A binder for this site on translationally-controlled tumor protein faces a mixed chemical surface: strands and loops where methionine, valine and tyrosine side chains lie among hydroxyls, backbone groups and acidic residues. All structures and outcomes here are computed rather than measured, and real binding may differ.

Target sequence: MIIYRDLISHDELFSDIYKIREIADGLCLEVEGKMVSRTEGAIDDSLIGGNASAEGPEGEGTESTVVTGVDIVMNHHLQETSFTKEAYKKYIKDYMKSLKGKLEEQKPERVKPFMTGAAEQIKHILANFNNYQFFIGENMNPDGMVALLDYREDGVTPFMIFFKDGLEMEKC

Starting minibinder, 65 residues: QLSYEEKYDRLELLFKAMKSREGRRLLRYLRKNRGNREKVERAFEIMEPDLEIFFEALRRRRLSQ

In silico complex, binder last:
Amino acid sequence: MIIYRDLISHDELFSDIYKIREIADGLCLEVEGKMVSRTEGAIDDSLIGGNASAEGPEGEGTESTVVTGVDIVMNHHLQETSFTKEAYKKYIKDYMKSLKGKLEEQKPERVKPFMTGAAEQIKHILANFNNYQFFIGENMNPDGMVALLDYREDGVTPFMIFFKDGLEMEKC
Amino acid sequence: QLSYEEKYDRLELLFKAMKSREGRRLLRYLRKNRGNREKVERAFEIMEPDLEIFFEALRRRRLSQ
Repeated sequence: MIIYRDLISHDELFSDIYKIREIADGLCLEVEGKMVSRTEGAIDDSLIGGNASAEGPEGEGTESTVVTGVDIVMNHHLQETSFTKEAYKKYIKDYMKSLKGKLEEQKPERVKPFMTGAAEQIKHILANFNNYQFFIGENMNPDGMVALLDYREDGVTPFMIFFKDGLEMEKC
Repeated sequence: QLSYEEKYDRLELLFKAMKSREGRRLLRYLRKNRGNREKVERAFEIMEPDLEIFFEALRRRRLSQ
């Protein structure tokens, strides 16, 4: 089993149990997930029938509820964050500089392709900015990678986008 | 077995129950495609395992109350 960790924060981001493909000429990994449902806690009574009170249920006289979400996010405890476009521009500039420094030390031949590819990918991200949700690792390290969540054309199959050069692989 | 309208209604209920950005995005997709039988039935097929878990949990709550 291969764990993909954030090179900067060392948080676990995903593993090799998903369908992974390279995109953007190898700059990014696209990781396909699925929606999953798990029972925990109480089910909100307002979901039962069309006559449920608009005042909402008083609480929960129950011990279980169904939580439905993206498997990658739930399995690896990824934390949602939000950005204005301006905040993302500042974040990504600093992040790319940090990765460049890491690459200069560890894989200097990757520096030029990474910087060239990153500019094009960032342009694409900004052009589609309102389509994405943004996630960071479990420990919420602000210097780490912000992964993107989007959906396939079927509207219900989620996938996430990660910068390949910002990942370190751990064989377990 | 399930009609188109029943499939649509079950998807809508599940996505509303998520109470998350993911759920709201899924709801927008579903509502945008109301009347597109192919897309709605495809989404139902993909989400069927989740729908089974969700509706079984609702059924059990009603029986236990």

Helix 1 of the binder meets target Met35 and Thr68, helix 2 runs from target Glu80 to Asp154, and helix 3 covers target Val156, Ser37 and Val66. Each variant is compared with the reference, the best design so far.

Is the D50Y variant predicted to hold onto the target as well as before?

Result: No, far less well. Asp50, in binder helix 3, hydrogen-bonds to the backbone of target Val36 and Ser37 and to the Ser37 hydroxyl. The variant cannot be placed reliably, perhaps because tyrosine is too bulky so near the strand.

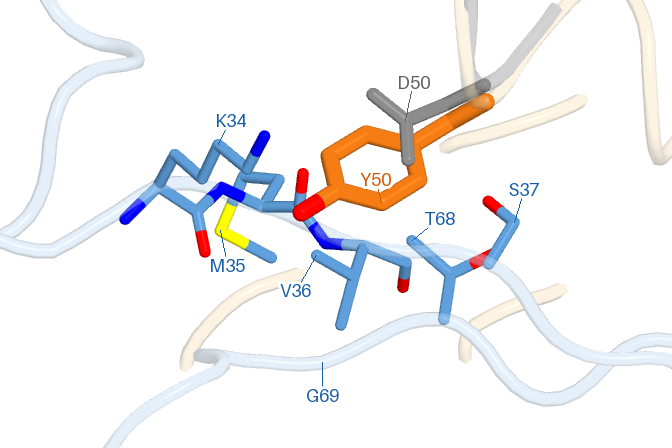
D50Y laid onto the reference pose near target Val36 and Ser37, with the old side chain gray, the new one orange and target residues blue. Only one of the repeated predictions is pictured each time, with dashes for its possible hydrogen bonds; the text counts only contacts that most of the models share.

What is the expected binding consequence of R61A?

Result: Reduced binding is predicted. Binder Arg61, late in helix 3, only grazes target Thr62 and Ser64, yet alanine leaves the docking uncertain. Such light contacts do not explain the loss.

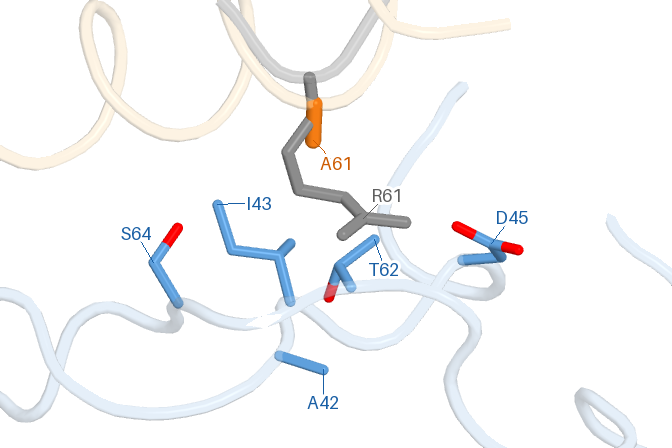
R61A laid onto the reference pose near target Thr62 and Ser64.

Would R25V count as an affinity-maturing mutation in the model?

Result: No, it sharply erodes predicted affinity. Arg25, in binder helix 2, forms a salt bridge with target Asp150, hydrogen-bonds to the target's Asn131 backbone and lies against its Tyr151. Short, uncharged valine can supply neither polar interaction, which may be why no dependable complex emerges.

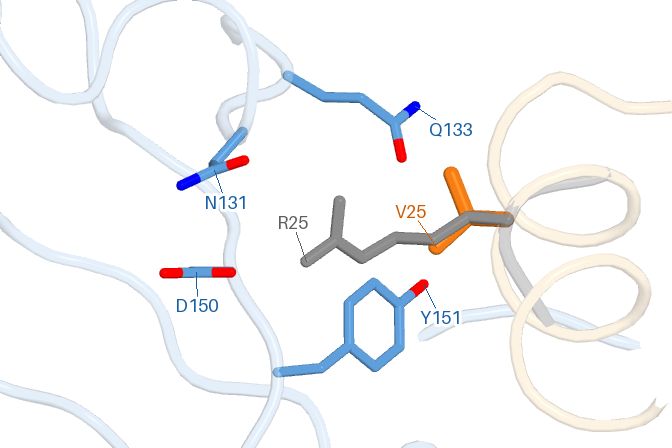
R25V laid onto the reference pose near target Asn131, Asp150 and Tyr151.

Do L14F and Y29F together make the modelled association less stable?

Result: Yes, it is predicted to be less stable. Binder Leu14 in helix 1 rests on target Thr68, while binder Tyr29 in helix 2 covers target Asp154 and Gly155 and hydrogen-bonds to the former's backbone. One mutation adds bulk and the other removes a hydroxyl. The placement becomes uncertain, and this variant cannot separate their effects.

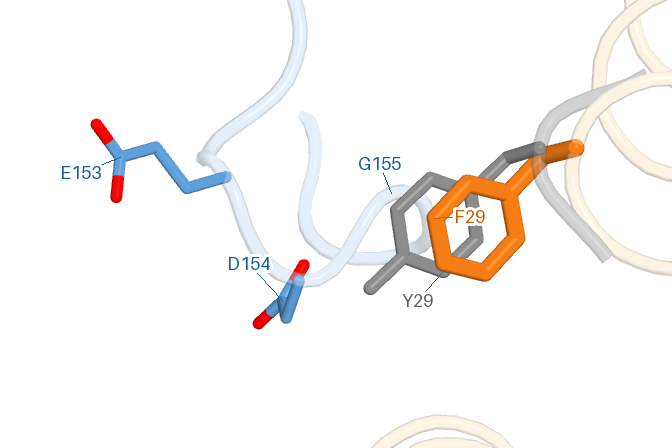
Y29F beside target Asp154 and Gly155.

Is the I53K variant expected to keep its hold on the target?

Result: No, its predicted hold is far weaker. Ile53, in binder helix 3, sits against target Ser37 and Val66. Lysine gives no trustworthy arrangement, plausibly because a flexible, charged side chain is a poor substitute for compact nonpolar packing.

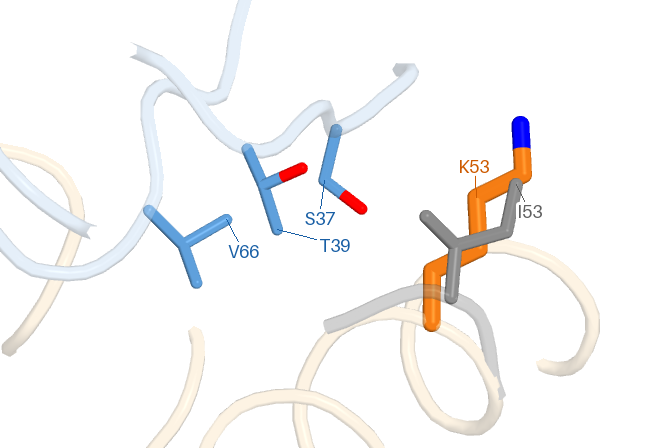
I53K beside target Ser37 and Val66.

How does E22H affect predicted binding?

Result: Computed binding is greatly reduced. Glu22, in binder helix 2, leans on target Gln133 and lies near the like charge of target Glu80. Removing that repulsion might seem helpful, but histidine leaves the docking unresolved. Glutamate's shape or hydrogen-bonding ability may outweigh the charge penalty.

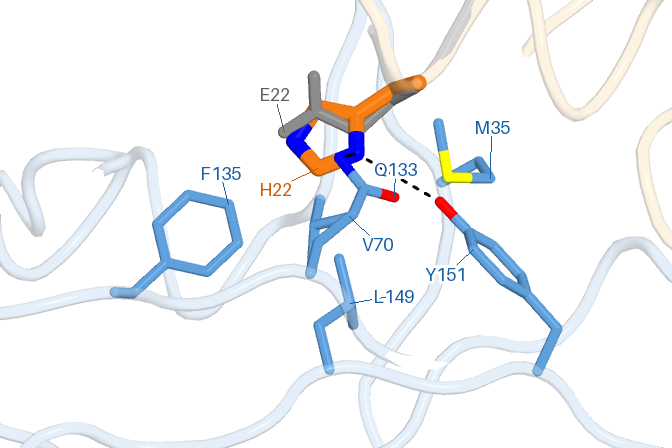
E22H near target Gln133, Phe135 and Tyr151.

Would K19S be expected to mature affinity?

Result: No, predicted affinity falls steeply. Lys19 occupies a binder loop and has no persistent target partner, so contacts do not explain why the serine variant lacks a reliable placement.

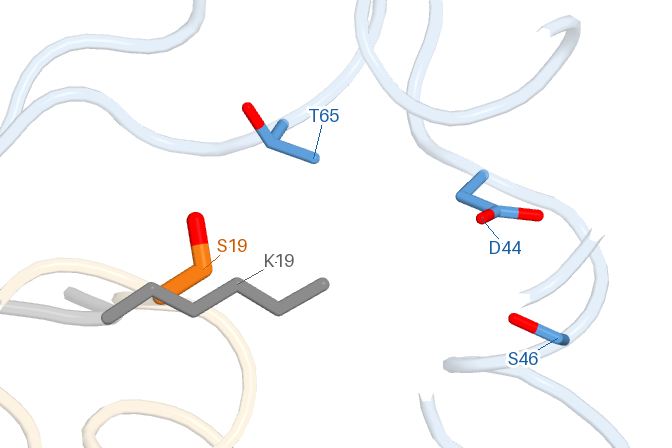
K19S with target Asp44, Ser46 and Thr65.

Does A57E destabilise the modelled association?

Result: Yes, it is predicted to be far less stable. Ala57, in binder helix 3, just brushes target Val66. The variant has no convincing docked position, possibly because a larger, charged group is unwelcome beside that valine.

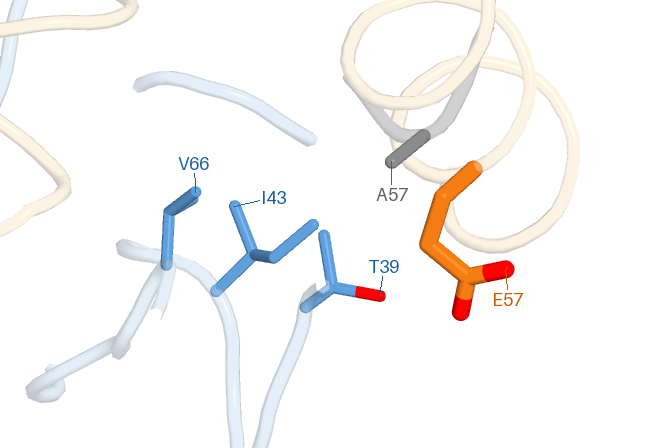
A57E near target Thr39, Ile43 and Val66.

Does the A17S variant still hold onto the target in the model?

Result: Yes, and its predicted hold is far better. Neither alanine nor serine at this helix 1 position makes lasting target contact, and elsewhere binder Asp50 loses its hydrogen bond to the target's Ser37 hydroxyl. The contacts do not explain the gain, though an effect on the binder's own fold is conceivable. A17S is carried into the new reference.

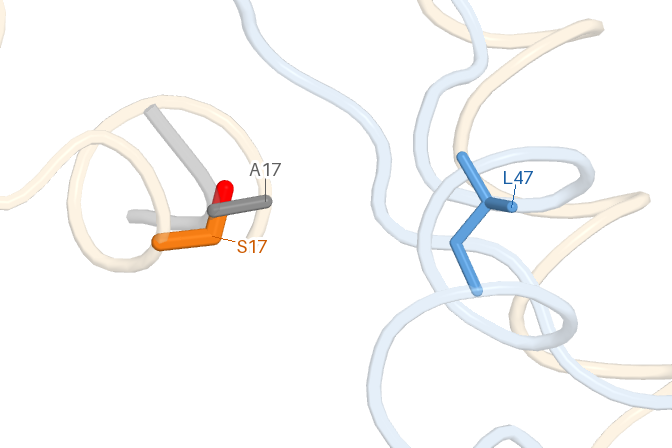
A17S with target Leu47.

What do L14M and I53R together mean for predicted binding?

Result: Modelled binding is reduced. Binder Met14 meets target Thr68 as leucine does, but binder Arg53 only skims target Ser37, where isoleucine packs. Binder Asp50 regains its hydrogen bond to that serine without rescuing the variant. The resemblance to I53K casts suspicion on the arginine, although neither mutation is tested alone.

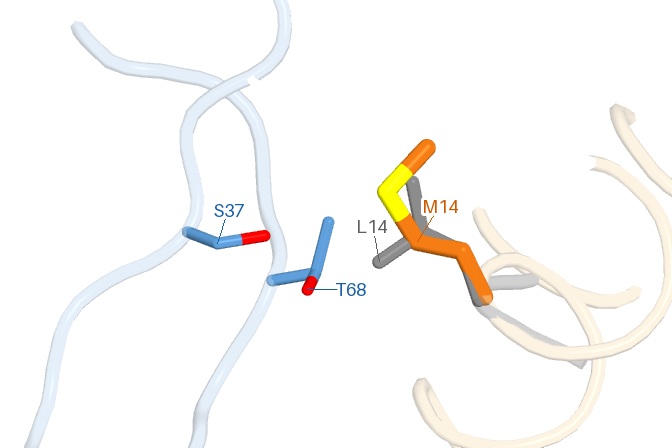
L14M beside target Ser37 and Thr68.

Would Y29F on its own be predicted to mature affinity?

Result: Yes, computed affinity improves. Binder Phe29 gives up the hydrogen bond to the target's Asp154 backbone but still lies on its Asp154 and Gly155, suggesting that the ring matters more than the hydroxyl. The earlier loss with L14F and Y29F may therefore stem from L14F, though that variant also lacks Ser17 in the binder. Y29F joins the reference.

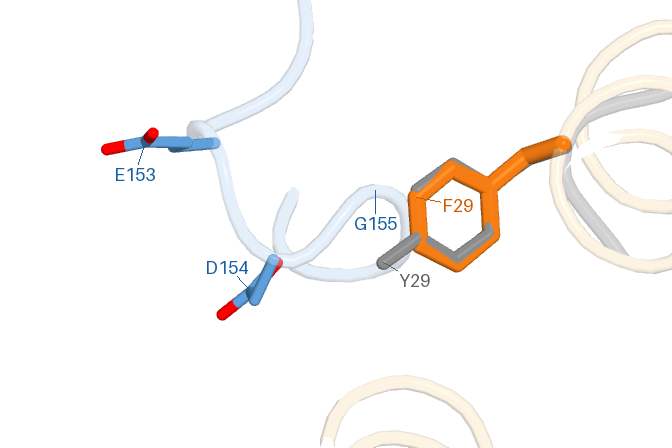
Y29F beside target Glu153, Asp154 and Gly155.

Do L26Q and D50P make the computed association less stable?

Result: No, it is predicted to become more stable. In helix 2, binder Leu26 touches target Met35 and Val156, whereas glutamine keeps only Met35. Binder Pro50 loses aspartate's hydrogen bonds to the target backbone, but retains packing on target Val36 and Ser37, adds Met35 and has a backbone hydrogen bond with Ser37. The binder shifts, and its Ile53 leaves target Val66. Proline's compact ring may suit this strand where tyrosine does not, but neither mutation can take sole credit. Both enter the reference.

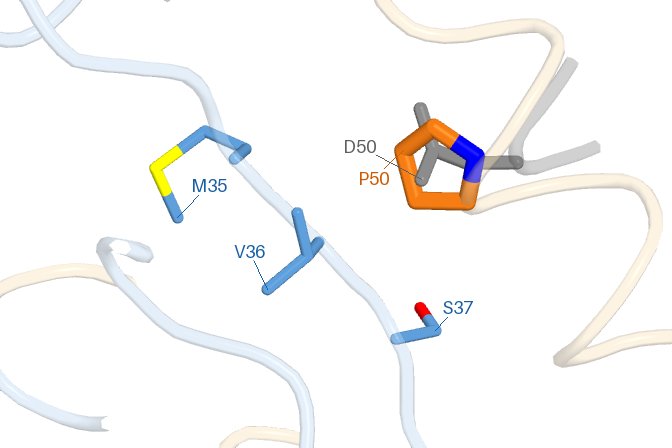
D50P beside target Met35, Val36 and Ser37.

With R60E and Q65N, is the binder expected to hold on as well as before?

Result: Yes, about as well in the prediction. Binder positions 60, in helix 3, and 65, at the chain's end, have no consistent target contact before or after, which fits the lack of effect.

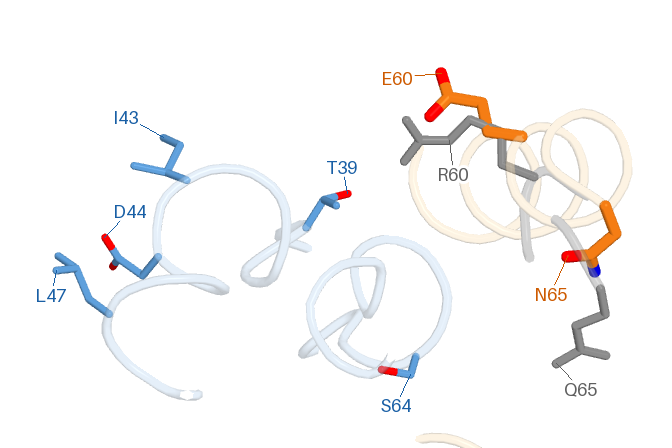
R60E and Q65N with target Ile43, Asp44 and Leu47.

What is the modelled binding consequence of F15I with R60L?

Result: Predicted binding is reduced. Binder Phe15, in helix 1, lightly touches target Val156 and isoleucine does not, while binder position 60 stays out of contact. Binder Gln26 also loses its packing against target Met35. The phenylalanine might support neighbouring interface residues, but the paired mutations leave the cause open.

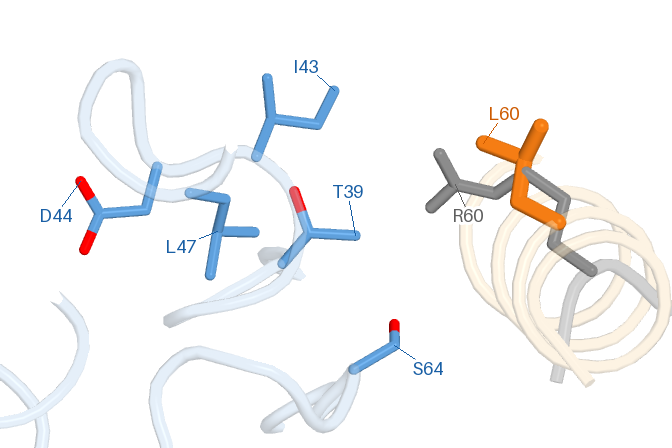
R60L with target Ile43, Asp44 and Leu47.

Would R61Y qualify as affinity-maturing in the prediction?

Result: No, computed affinity stays about flat. Binder Arg61 hydrogen-bonds to the backbone of target Ser64 in the reference. Tyrosine instead rests on target Gly61 and Thr62 as the binder repositions, apparently an even trade. The reference keeps arginine.

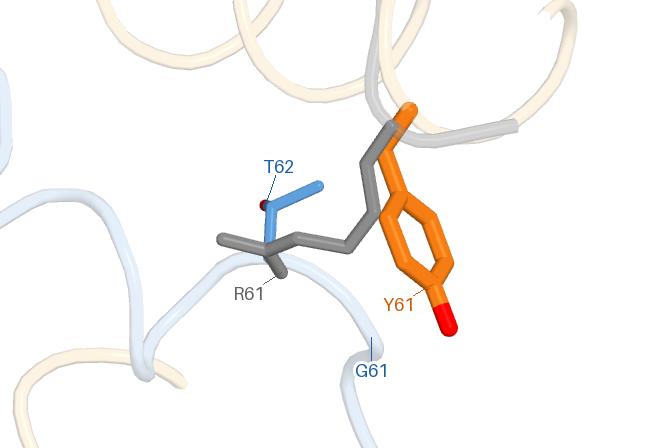
R61Y near target Gly61 and Thr62, with the old binder laid onto the new pose.

Does R21H loosen the modelled association?

Result: No, predicted stability is about the same. Arg21, in binder helix 2, forms a salt bridge with target Glu80 and contacts target Gln133. Histidine touches both and hydrogen-bonds to the glutamate, which seems to compensate. The reference is unchanged.

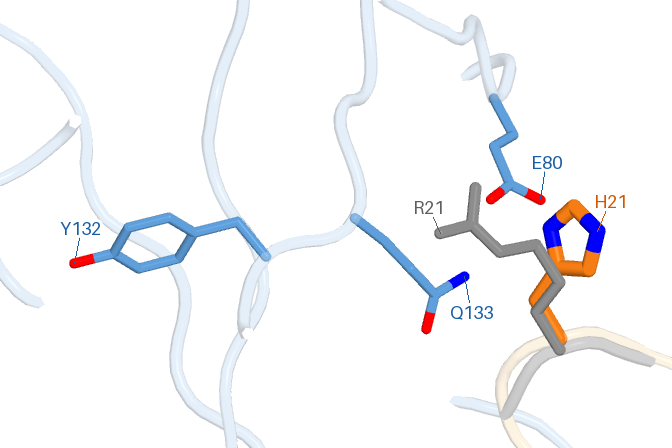
R21H beside target Glu80 and Gln133.

Is the R21K variant predicted to hold the target as firmly as the reference?

Result: Yes, its modelled hold is much the same. Lysine preserves the salt bridge to target Glu80 and the contact with target Gln133, so this position appears to accept several polar partners for the acid. The mutation is not carried forward.

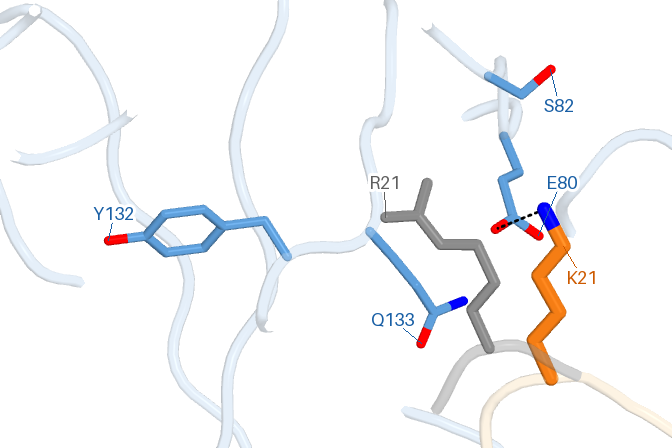
R21K beside target Glu80, Ser82 and Gln133.

How do R25L and Q26Y together affect expected binding?

Result: Predicted binding is greatly reduced. Binder Leu25 touches target Gln133 but loses arginine's links to target Asn131, Asp150 and Tyr151. Binder Tyr26 keeps target Met35 and adds packing and a hydrogen bond to target Tyr151, and the binder shifts. Given R25V, the missing arginine is the likelier cause, although the tyrosine may contribute.

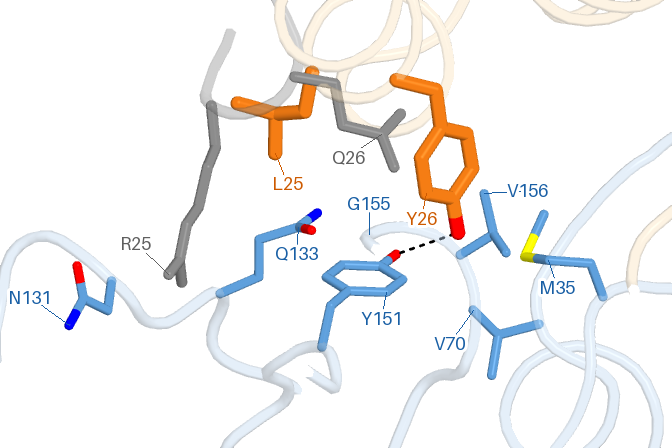
R25L and Q26Y among target Met35, Asn131, Gln133 and Tyr151.

The best design carries A17S, L26Q, Y29F and D50P. Its interface is modelled with confidence, and it is predicted to bind far better than the start.

Final sequence: QLSYEEKYDRLELLFKSMKSREGRRQLRFLRKNRGNREKVERAFEIMEPPLEIFFEALRRRRLSQ

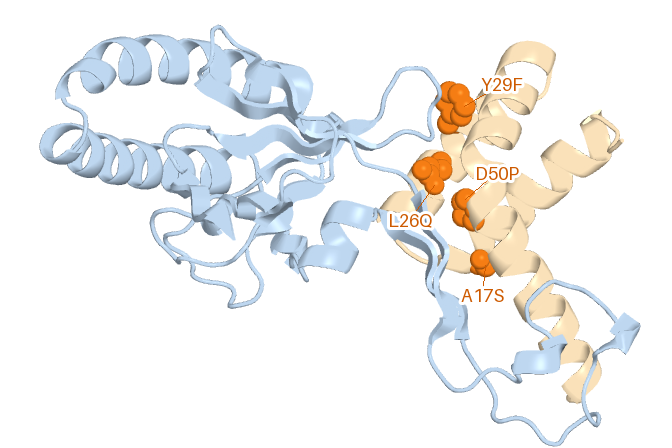
The final complex, with the target pale blue, the binder pale orange and side chains that differ from the start as orange spheres.

The predictions favor a binder with polar partners along helix 2: Arg25 for target Asp150, Asn131 and Tyr151, binder Glu22 for target Gln133, and arginine, lysine or histidine at position 21 for target Glu80. Nonpolar packing carries much of the rest. Binder Leu14 and Met18 cover target Thr68, binder Ala43, Ile46 and Met47 surround target Val156, and binder Phe54 meets target Val66, though of these only position 14 is varied.

The predictions also favor a phenyl ring at binder position 29 over target Asp154 and Gly155, proline at 50 together with glutamine at 26 around target Met35, and isoleucine at 53 against target Ser37. They disfavor aliphatic replacements at 25, histidine at 22, a bulky aromatic at 50, and the charged residues tried at 53 and 57. Binder positions with little or no contact matter too: the modelled preference is for serine at 17, lysine over serine at 19, and arginine or tyrosine rather than alanine at 61.